# Side-chain edits in a minibinder against a carboxymuconolactone decarboxylase-like protein

The target is a carboxymuconolactone decarboxylase-like domain-containing protein, possibly shown as a single domain: MSTETLNFEVPTLDQVSEKNKGILTAIKNQVGFVPNIYATYAYSENALERYTSFANGKTTFNNKEKEVINLVVSQVNGCSYCQAAHTAIGKMNGFTEEQIISLRKGEAPFNKKYDALVKTAKAITLNKGKIEDAVLEIFFNSGYNKENLVDLIVAIGEKTTTNLLHNVTGVEIDFPKAVELS

The starting design is a 71-residue minibinder: MTPEEVRAELDELERRLIAVMESPEPDVAEAQRIMMRLFYLSYVVLPTPENQARFERLLAEHQRWLARAQQ

Structure prediction before any mutation:
């Protein structure tokens, strides 16, 4: 059954442990449905709980800034799922389609602070944290501080975890597909 | 879900969204939850041009509301 082993079907609520079912039910109530990637974390007894605790922790970034980070990180990591999800969520948080496309490219010409944020997030993600001082100077000069920098790195790690999970498992994308940029 | 059940929920969600946006005390979290459910029904459960156009209209209203709520 090697083909079945390599097939990552999305678990249903009846296929997961009681603990995971409780968490997914809470997500359904909060979000309006269970996104396939959250259900996919439930292949693990403990990963869903740990991930949601991590992802829902307090941060210095507002919802728009989170989407700025999520869009560019998901583009750099090549995660089709998260590109689609965060396009939808980005629009719900007030970004236009054109602004979302710019953010995915690592630019925000419509907002200087978002432009510094998205460029820093892109550089950190692409270069695995090995970035030039000039990148950090621009980030700090735009009004961000060291607490924001640490929170940015946490946010990159959070989104990268989900990007990798989808890139490995290929579970069905349950958001409208994002436009191709290339 | 049947098309009739989807239509009924879309109608109810639209009514609820309008009520949230007209409230003098903005509940951004409730509006976001409603928008996500509208999206799911319109793009995943029953993705017809009519449902998607309805969603896009409500999204535009939500975006304008968010802009006012942040001022």
């Amino acid at each position: 059954m090697s083909t079945e082993t390599l097939n990552f079907e999305v678990p249903t609520l009846d296929q997961v442990s009681e603990k995971n079912k409780g968490i997914l039910t809470a997500i359904k109530n909060q979000v309006g449905f269970v996104p396939n990637i959250y259900a996919t974390y439930a292949y693990s007894e403990n990963a869903l709980e740990r991930y949601t605790s991590f992802a829902n922790g307090k941060t210095t970034f507002n919802n728009k800034e989170k989407e700025v980070i999520n869009l560019v990180v998901s583009q750099v990591n090549g995660c089709s799922y998260c590109q689609a999800a965060h396009t939808a969520i980005g629009k719900m948080n007030g970004f236009t389609e054109e602004q979302i496309i710019s953010l995915r490219k690592g630019e925000a010409p419509f907002n200087k602070k978002y432009d510094a944020l998205v460029k820093t997030a892109k550089a950190i993600t692409l270069n695995k944290g090995k970035i030039e001082d000039a990148v950090l100077e621009i980030f700090f000069n735009s009004g961000y501080n060291k607490e924001n920098l640490v929170d940015l790195i946490v946010a990159i790690g959070e989104k990268t975890t989900t990007n990798l999970l989808h890139n490995v498992t290929g579970v069905e994308i349950d958001f409208p597909k994002a436009v191709e940029l290339s | 879900m049947t098309p009739e059940e989807v239509r009924a929920e879309l109608d109810e969600l639209e009514r609820r969204l309008i009520a949230v946006m007209e409230s003098p005390e903005p509940d951004v979290a409730e509006a976001q939850r409603i928008m996500m459910r509208l999206f799911y029904l319109s793009y995943v459960v029953l993705p017809t041009p009519e449902n998607q156009a309805r969603f896009e209209r409500l999204l535009a209203e939500h975006q304008r509301w968010l802009a006012r709520a942040q001022q």

The site includes target Gln30 to Phe33, a helix and adjoining loop from target Ile89 to Phe95, and a loop carrying target Asp174, Phe175 and Pro176. Binder helix 2 reaches all these segments, while helix 3 lies along target Lys91 to Phe95. All structures and binding effects described here are computed, not measured.

1. Relative to the running best, initially the starting design, Val44His makes the predicted interaction neither stronger nor weaker. Valine on binder helix 2 rests against target Asp174, and histidine does the same. The more polar side chain finds no hydrogen bond to the aspartate, and Val44 stays.

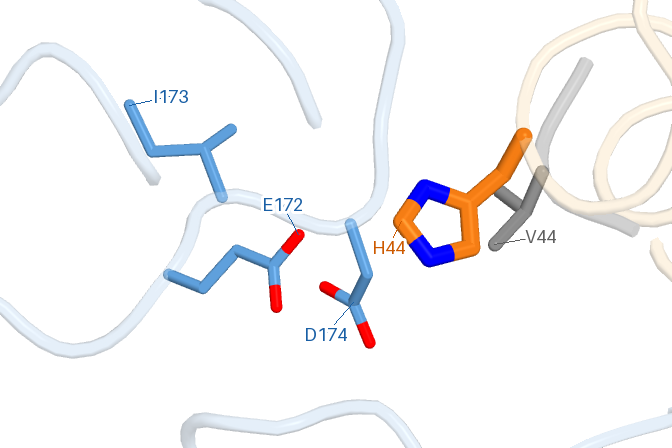
Val44His beside target Glu172, Ile173 and Asp174, with the old side chain gray, the new one orange and target residues blue. In every panel, a dashed line is a polar contact in that particular model; the description keeps to bonds found in a majority of the models.

2. For Met35Arg, predicted affinity is sharply down. Binder Met35 on helix 2 lies against target Met92, whereas the variant cannot be placed reliably on the target. A likely reason is the cost of putting a charge into a nonpolar contact. Met35 stays.

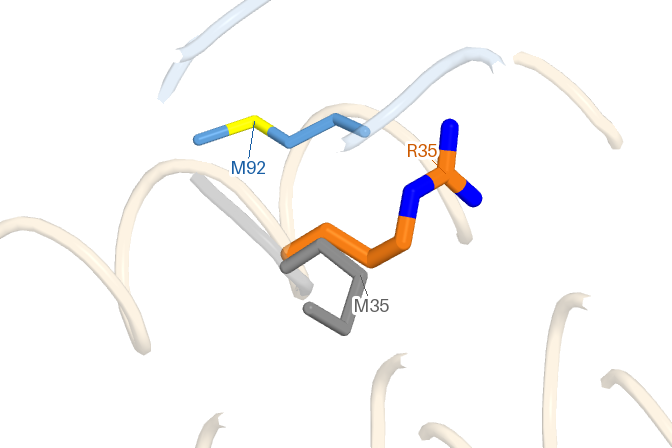
Met35Arg beside target Met92.

3. Once Tyr40Glu + Leu66Arg is introduced, the modelled interaction weakens greatly. In the running best, Tyr40 on helix 2 meets target Phe33, and Leu66 on helix 3 meets target Asn93. The variant has no dependable bound arrangement. Both edits replace largely hydrophobic surface with charge, so either could be responsible, and neither is kept.

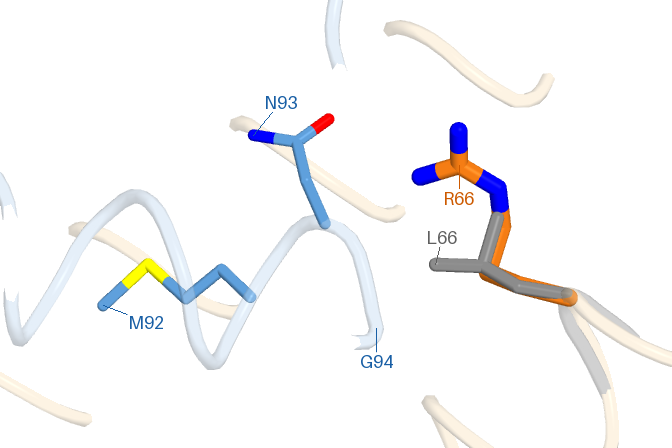
Leu66Arg, laid onto the earlier design's pose, with target Met92, Asn93 and Gly94.

4. The binder with Gln32Trp + His62Ile is predicted to underperform the running best. Binder Gln32 on helix 2 hydrogen-bonds to target Asn93, while His62 on helix 3 touches target Met92 and hydrogen-bonds to its backbone. Isoleucine's side chain cannot make that bond, and tryptophan may be too bulky. The variant's placement is too uncertain to check either idea, and both edits are dropped.

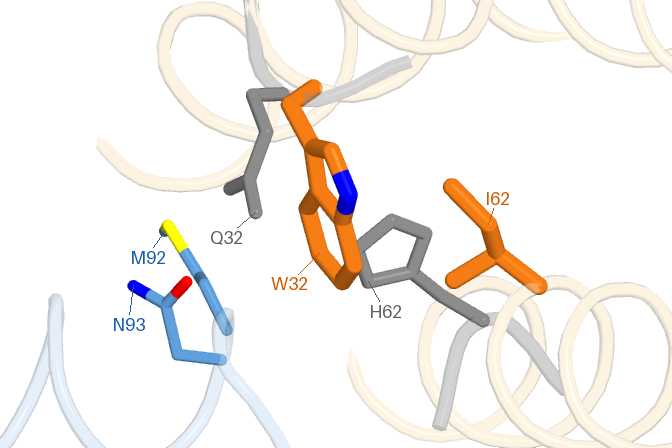
Gln32Trp + His62Ile beside target Met92 and Asn93.

5. Relative to the running best, Gln32Met makes the predicted interaction stronger. Binder position 32 gives up its hydrogen bond to target Asn93 and settles against target Met92. A hydrogen bond competes with water and can be worth little overall, so a flexible hydrophobic contact may be the better trade. Gln32Met is carried forward.

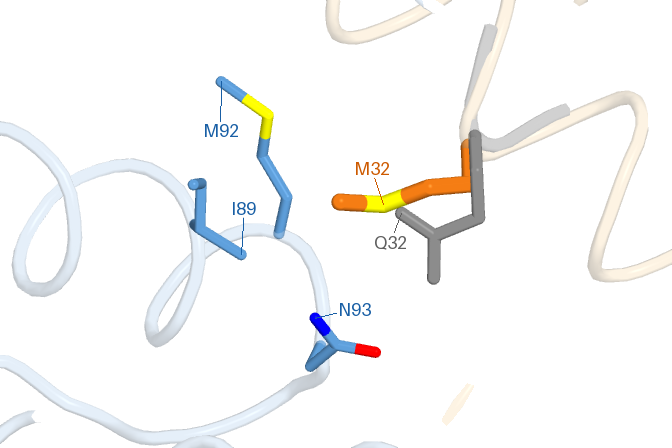
Gln32Met beside target Ile89, Met92 and Asn93.

6. With Gln63Ile + Gln70Trp, both on helix 3, computed affinity falls steeply. Binder Gln63 hydrogen-bonds to the backbone of target Lys91 and Phe95, whereas isoleucine only grazes Lys91. Binder Gln70 brushes target Lys64, and tryptophan finds no lasting partner. The lost backbone bonds are a plausible cause, although the pair does not isolate them. Neither edit is kept.

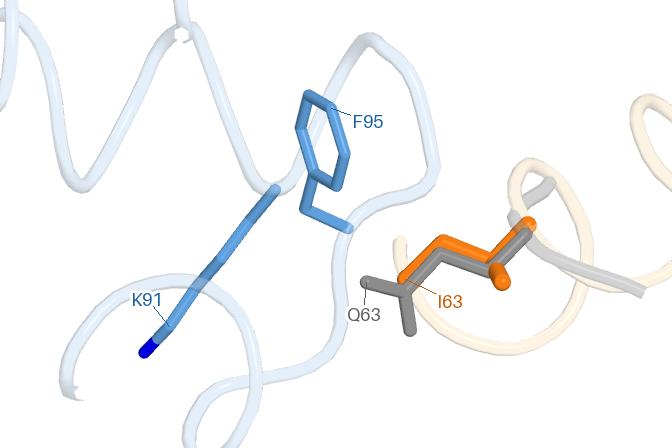
Gln63Ile beside target Lys91 and Phe95.

7. Once Met36Trp is introduced, the predicted interaction weakens. Methionine on helix 2 fits against target Val31, Phe33 and Met92. Tryptophan exchanges the Phe33 contact for target Ile89 and Phe175, and binder Gln63 picks up target Gly94. However, binder Arg37 stops leaning on target Gly32, and binder His62 loses both its packing and its hydrogen bond with target Met92. The rigid ring seems to make room for itself at the expense of other contacts, and Met36 stays.

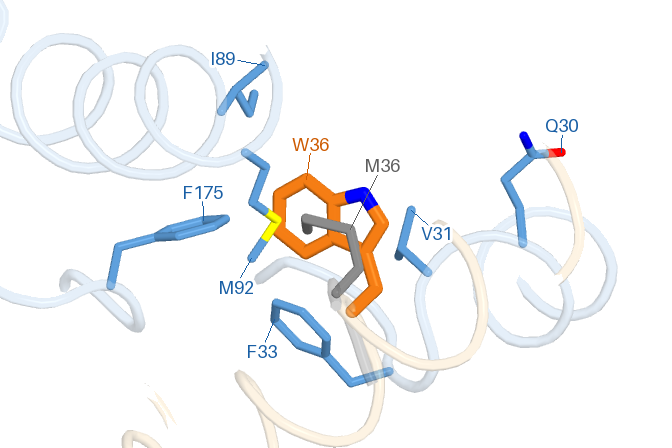
Met36Trp among target Val31, Phe33, Ile89, Met92 and Phe175.

8. The binder with Phe55Tyr + Gln70Glu is predicted to outbind the running best. On helix 3, binder position 70 goes from a glancing contact with target Lys64 to a salt bridge, while position 55 keeps only a faint version of its contact with target Met92. Pairing opposite charges is the more evident explanation, but neither edit is tested alone. Both are carried forward.

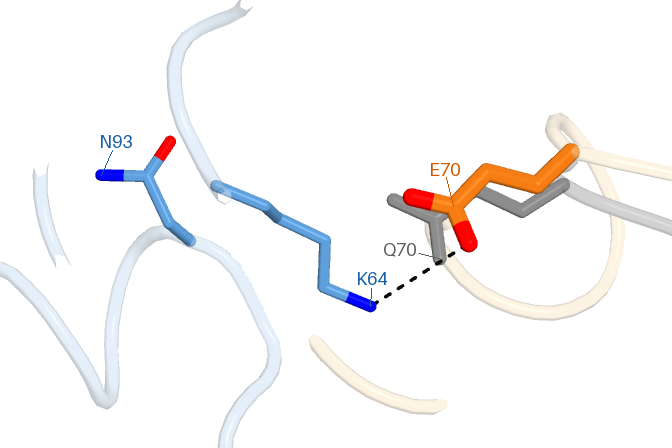
Gln70Glu beside target Lys64 and Asn93.

9. Relative to the running best, Phe39Val makes the modelled interaction much stronger. Phenylalanine on helix 2 touches target Ala88, Met92, Phe175 and Pro176. Valine keeps only Met92 and Pro176, and binder Met36 now reaches target Phe175. The ring may have crowded this spot, with a compact side chain letting the helix seat better. Phe39Val is carried forward.

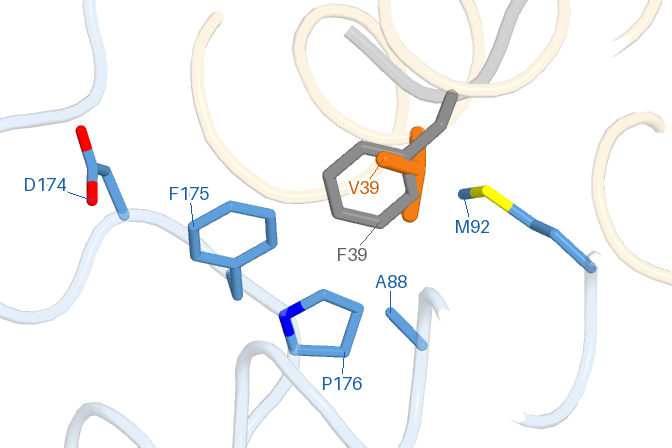
Phe39Val among target Ala88, Met92, Phe175 and Pro176.

10. For Val6Ile + Leu10Ile, predicted affinity is essentially flat. Both positions lie on binder helix 1 and have no persistent contact with the target before or after. These conservative swaps are left behind.

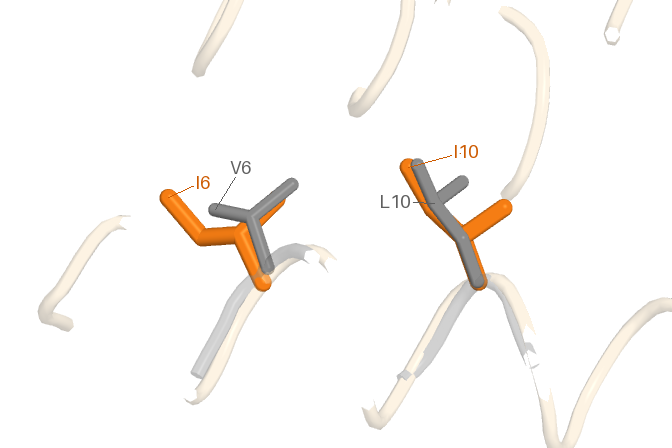
Val6Ile + Leu10Ile, with no target residue near enough to draw.

11. Once Tyr40Leu is introduced, the computed interaction persists at about the same strength. Leucine meets target Phe33 as tyrosine does, suggesting that this contact needs hydrophobic surface more than a ring. Binder Arg33 gains target Val31 and binder Met36 gains target Ile89, while binder Arg37 loses its hydrogen bond and packing with target Gly32. These shifts may cancel, and Tyr40 stays.

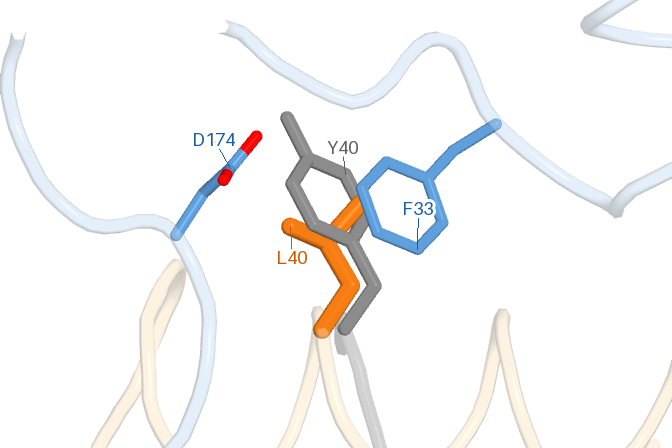
Tyr40Leu beside target Phe33 and Asp174.

12. The binder with Val39Arg is expected to underperform the running best by a wide margin. Arginine retains valine's contacts with target Met92 and Pro176, adds target Phe175, and hydrogen-bonds to the backbone of target Asp174. The additions probably cannot repay the cost of fitting a long, charged side chain among nonpolar residues. As with phenylalanine here, touching more of the target does not ensure a better design. Val39 stays.

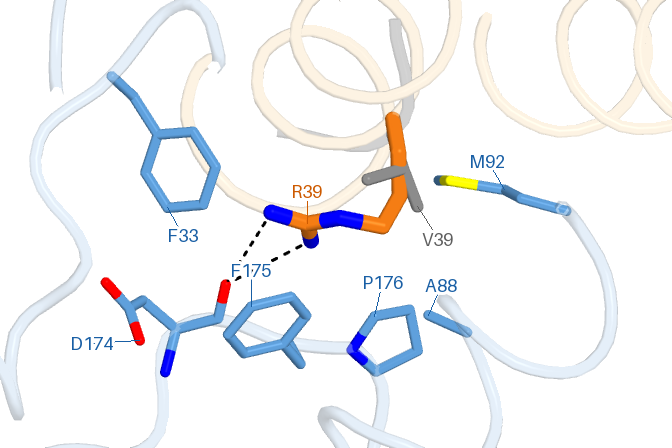
Val39Arg among target Met92, Asp174, Phe175 and Pro176.

13. Relative to the running best, Tyr43Val + His62Thr makes the predicted interaction weaker. On helix 2, valine keeps tyrosine's contact with target Pro176 and adds target Phe175. Binder Tyr55 also settles against target Met92, but threonine at binder position 62 loses histidine's packing and backbone bond to that residue. This loss may explain the decline and would fit variant 4, although His62 is edited with a partner in both. Neither edit is kept.

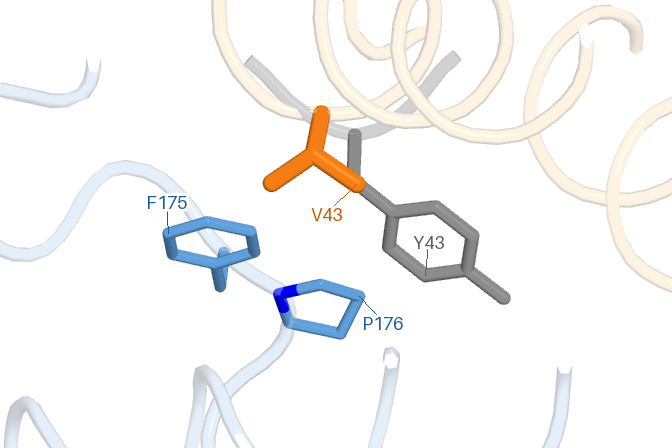
Tyr43Val beside target Phe175 and Pro176.

14. With Met36Arg, computed affinity holds roughly level. Arginine keeps methionine's contacts with target Val31 and Met92, loses target Phe33 and Phe175, and hydrogen-bonds to the backbone of target Gln30 and Val31. Unlike tryptophan, it has a flexible stem that may stand in for methionine while its charged tip finds polar partners. Met36 stays.

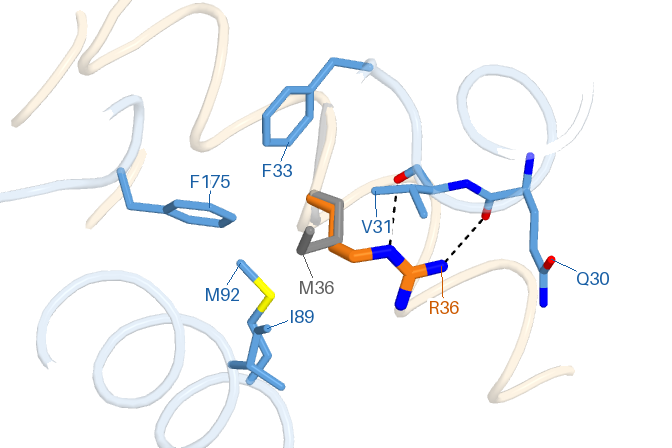
Met36Arg among target Gln30, Val31, Phe33, Met92 and Phe175.

15. Once Ser42Met + Pro49Lys is introduced, the predicted interaction is little altered. Binder positions 42 on helix 2 and 49 on helix 3 have no stable hold on the target with either set of side chains, which probably explains why such different chemistry matters so little. The running best stands.

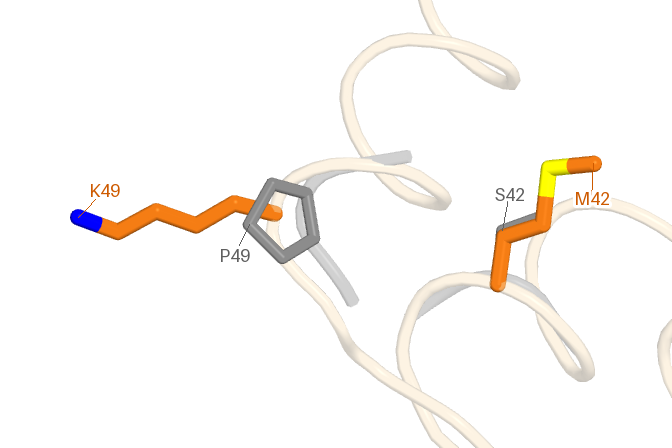
Ser42Met + Pro49Lys, with no target residue near enough to draw.

16. The binder with Tyr43Met + Leu66Phe roughly matches the running best in predicted binding. Methionine preserves the contact with target Pro176, and phenylalanine keeps target Asn93 while extending to Gly94. Binder Met36 also gains target Ile89, and binder Val44 gains target Phe175. The contacts do not explain why this extra packing brings no clear benefit. Neither edit is kept.

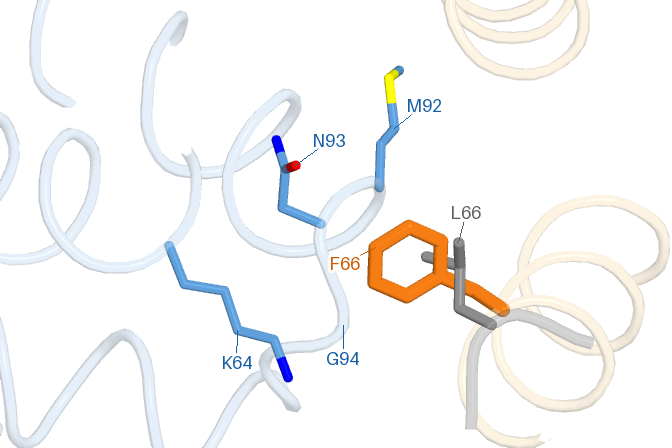
Leu66Phe beside target Lys64, Met92, Asn93 and Gly94.

17. Relative to the running best, Arg33Thr leaves the modelled interaction about as strong. Arginine on binder helix 2 lies against target Gln30, whereas threonine hydrogen-bonds to that residue's backbone, and binder Met36 picks up target Ile89. The exchange appears even, and Arg33 stays.

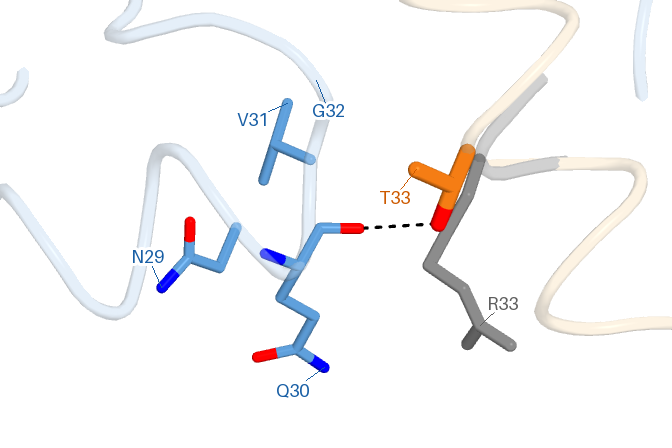
Arg33Thr beside target Asn29, Gln30, Val31 and Gly32.

The overall best design carries Gln32Met + Phe39Val + Phe55Tyr + Gln70Glu. It is predicted to bind far better than the start, and its interface is modelled with confidence.

Its sequence is: MTPEEVRAELDELERRLIAVMESPEPDVAEAMRIMMRLVYLSYVVLPTPENQARYERLLAEHQRWLARAEQ

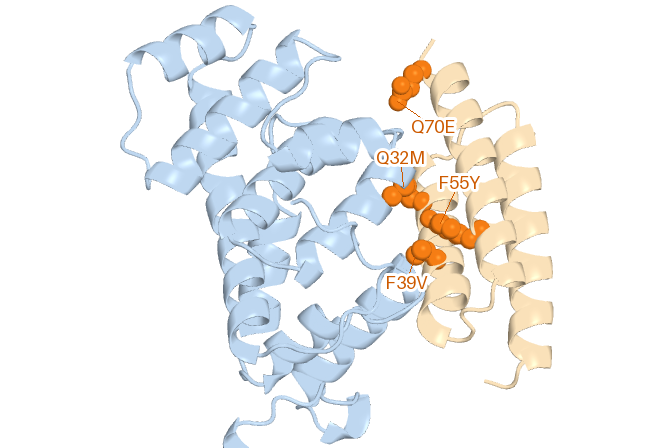
The whole final complex, with the target pale blue, the binder pale orange and side chains that differ from the start as orange spheres.

Against this target, the predictions favor a binder that surrounds target Met92 with nonpolar side chains, here Met32, Met35, Met36, Val39 and Leu59. Shape matters alongside chemistry. Binder position 39 does best with compact valine, position 32 prefers methionine to glutamine, and position 36 accepts flexible methionine or arginine. Contacts with target Phe33 and Pro176 appear less particular, tolerating leucine at binder position 40 and, in a paired edit, methionine at 43.

On helix 3, the predictions favor keeping His62 and Gln63 bonded to the target backbone and placing Glu70 opposite target Lys64, with Tyr55 alongside, though all this evidence comes from paired edits. They disfavor arginine at binder position 35 or 39, phenylalanine at 39, tryptophan at 36, and the combination of Glu40 with Arg66. The edits tried away from the interface offer no clear predicted gain.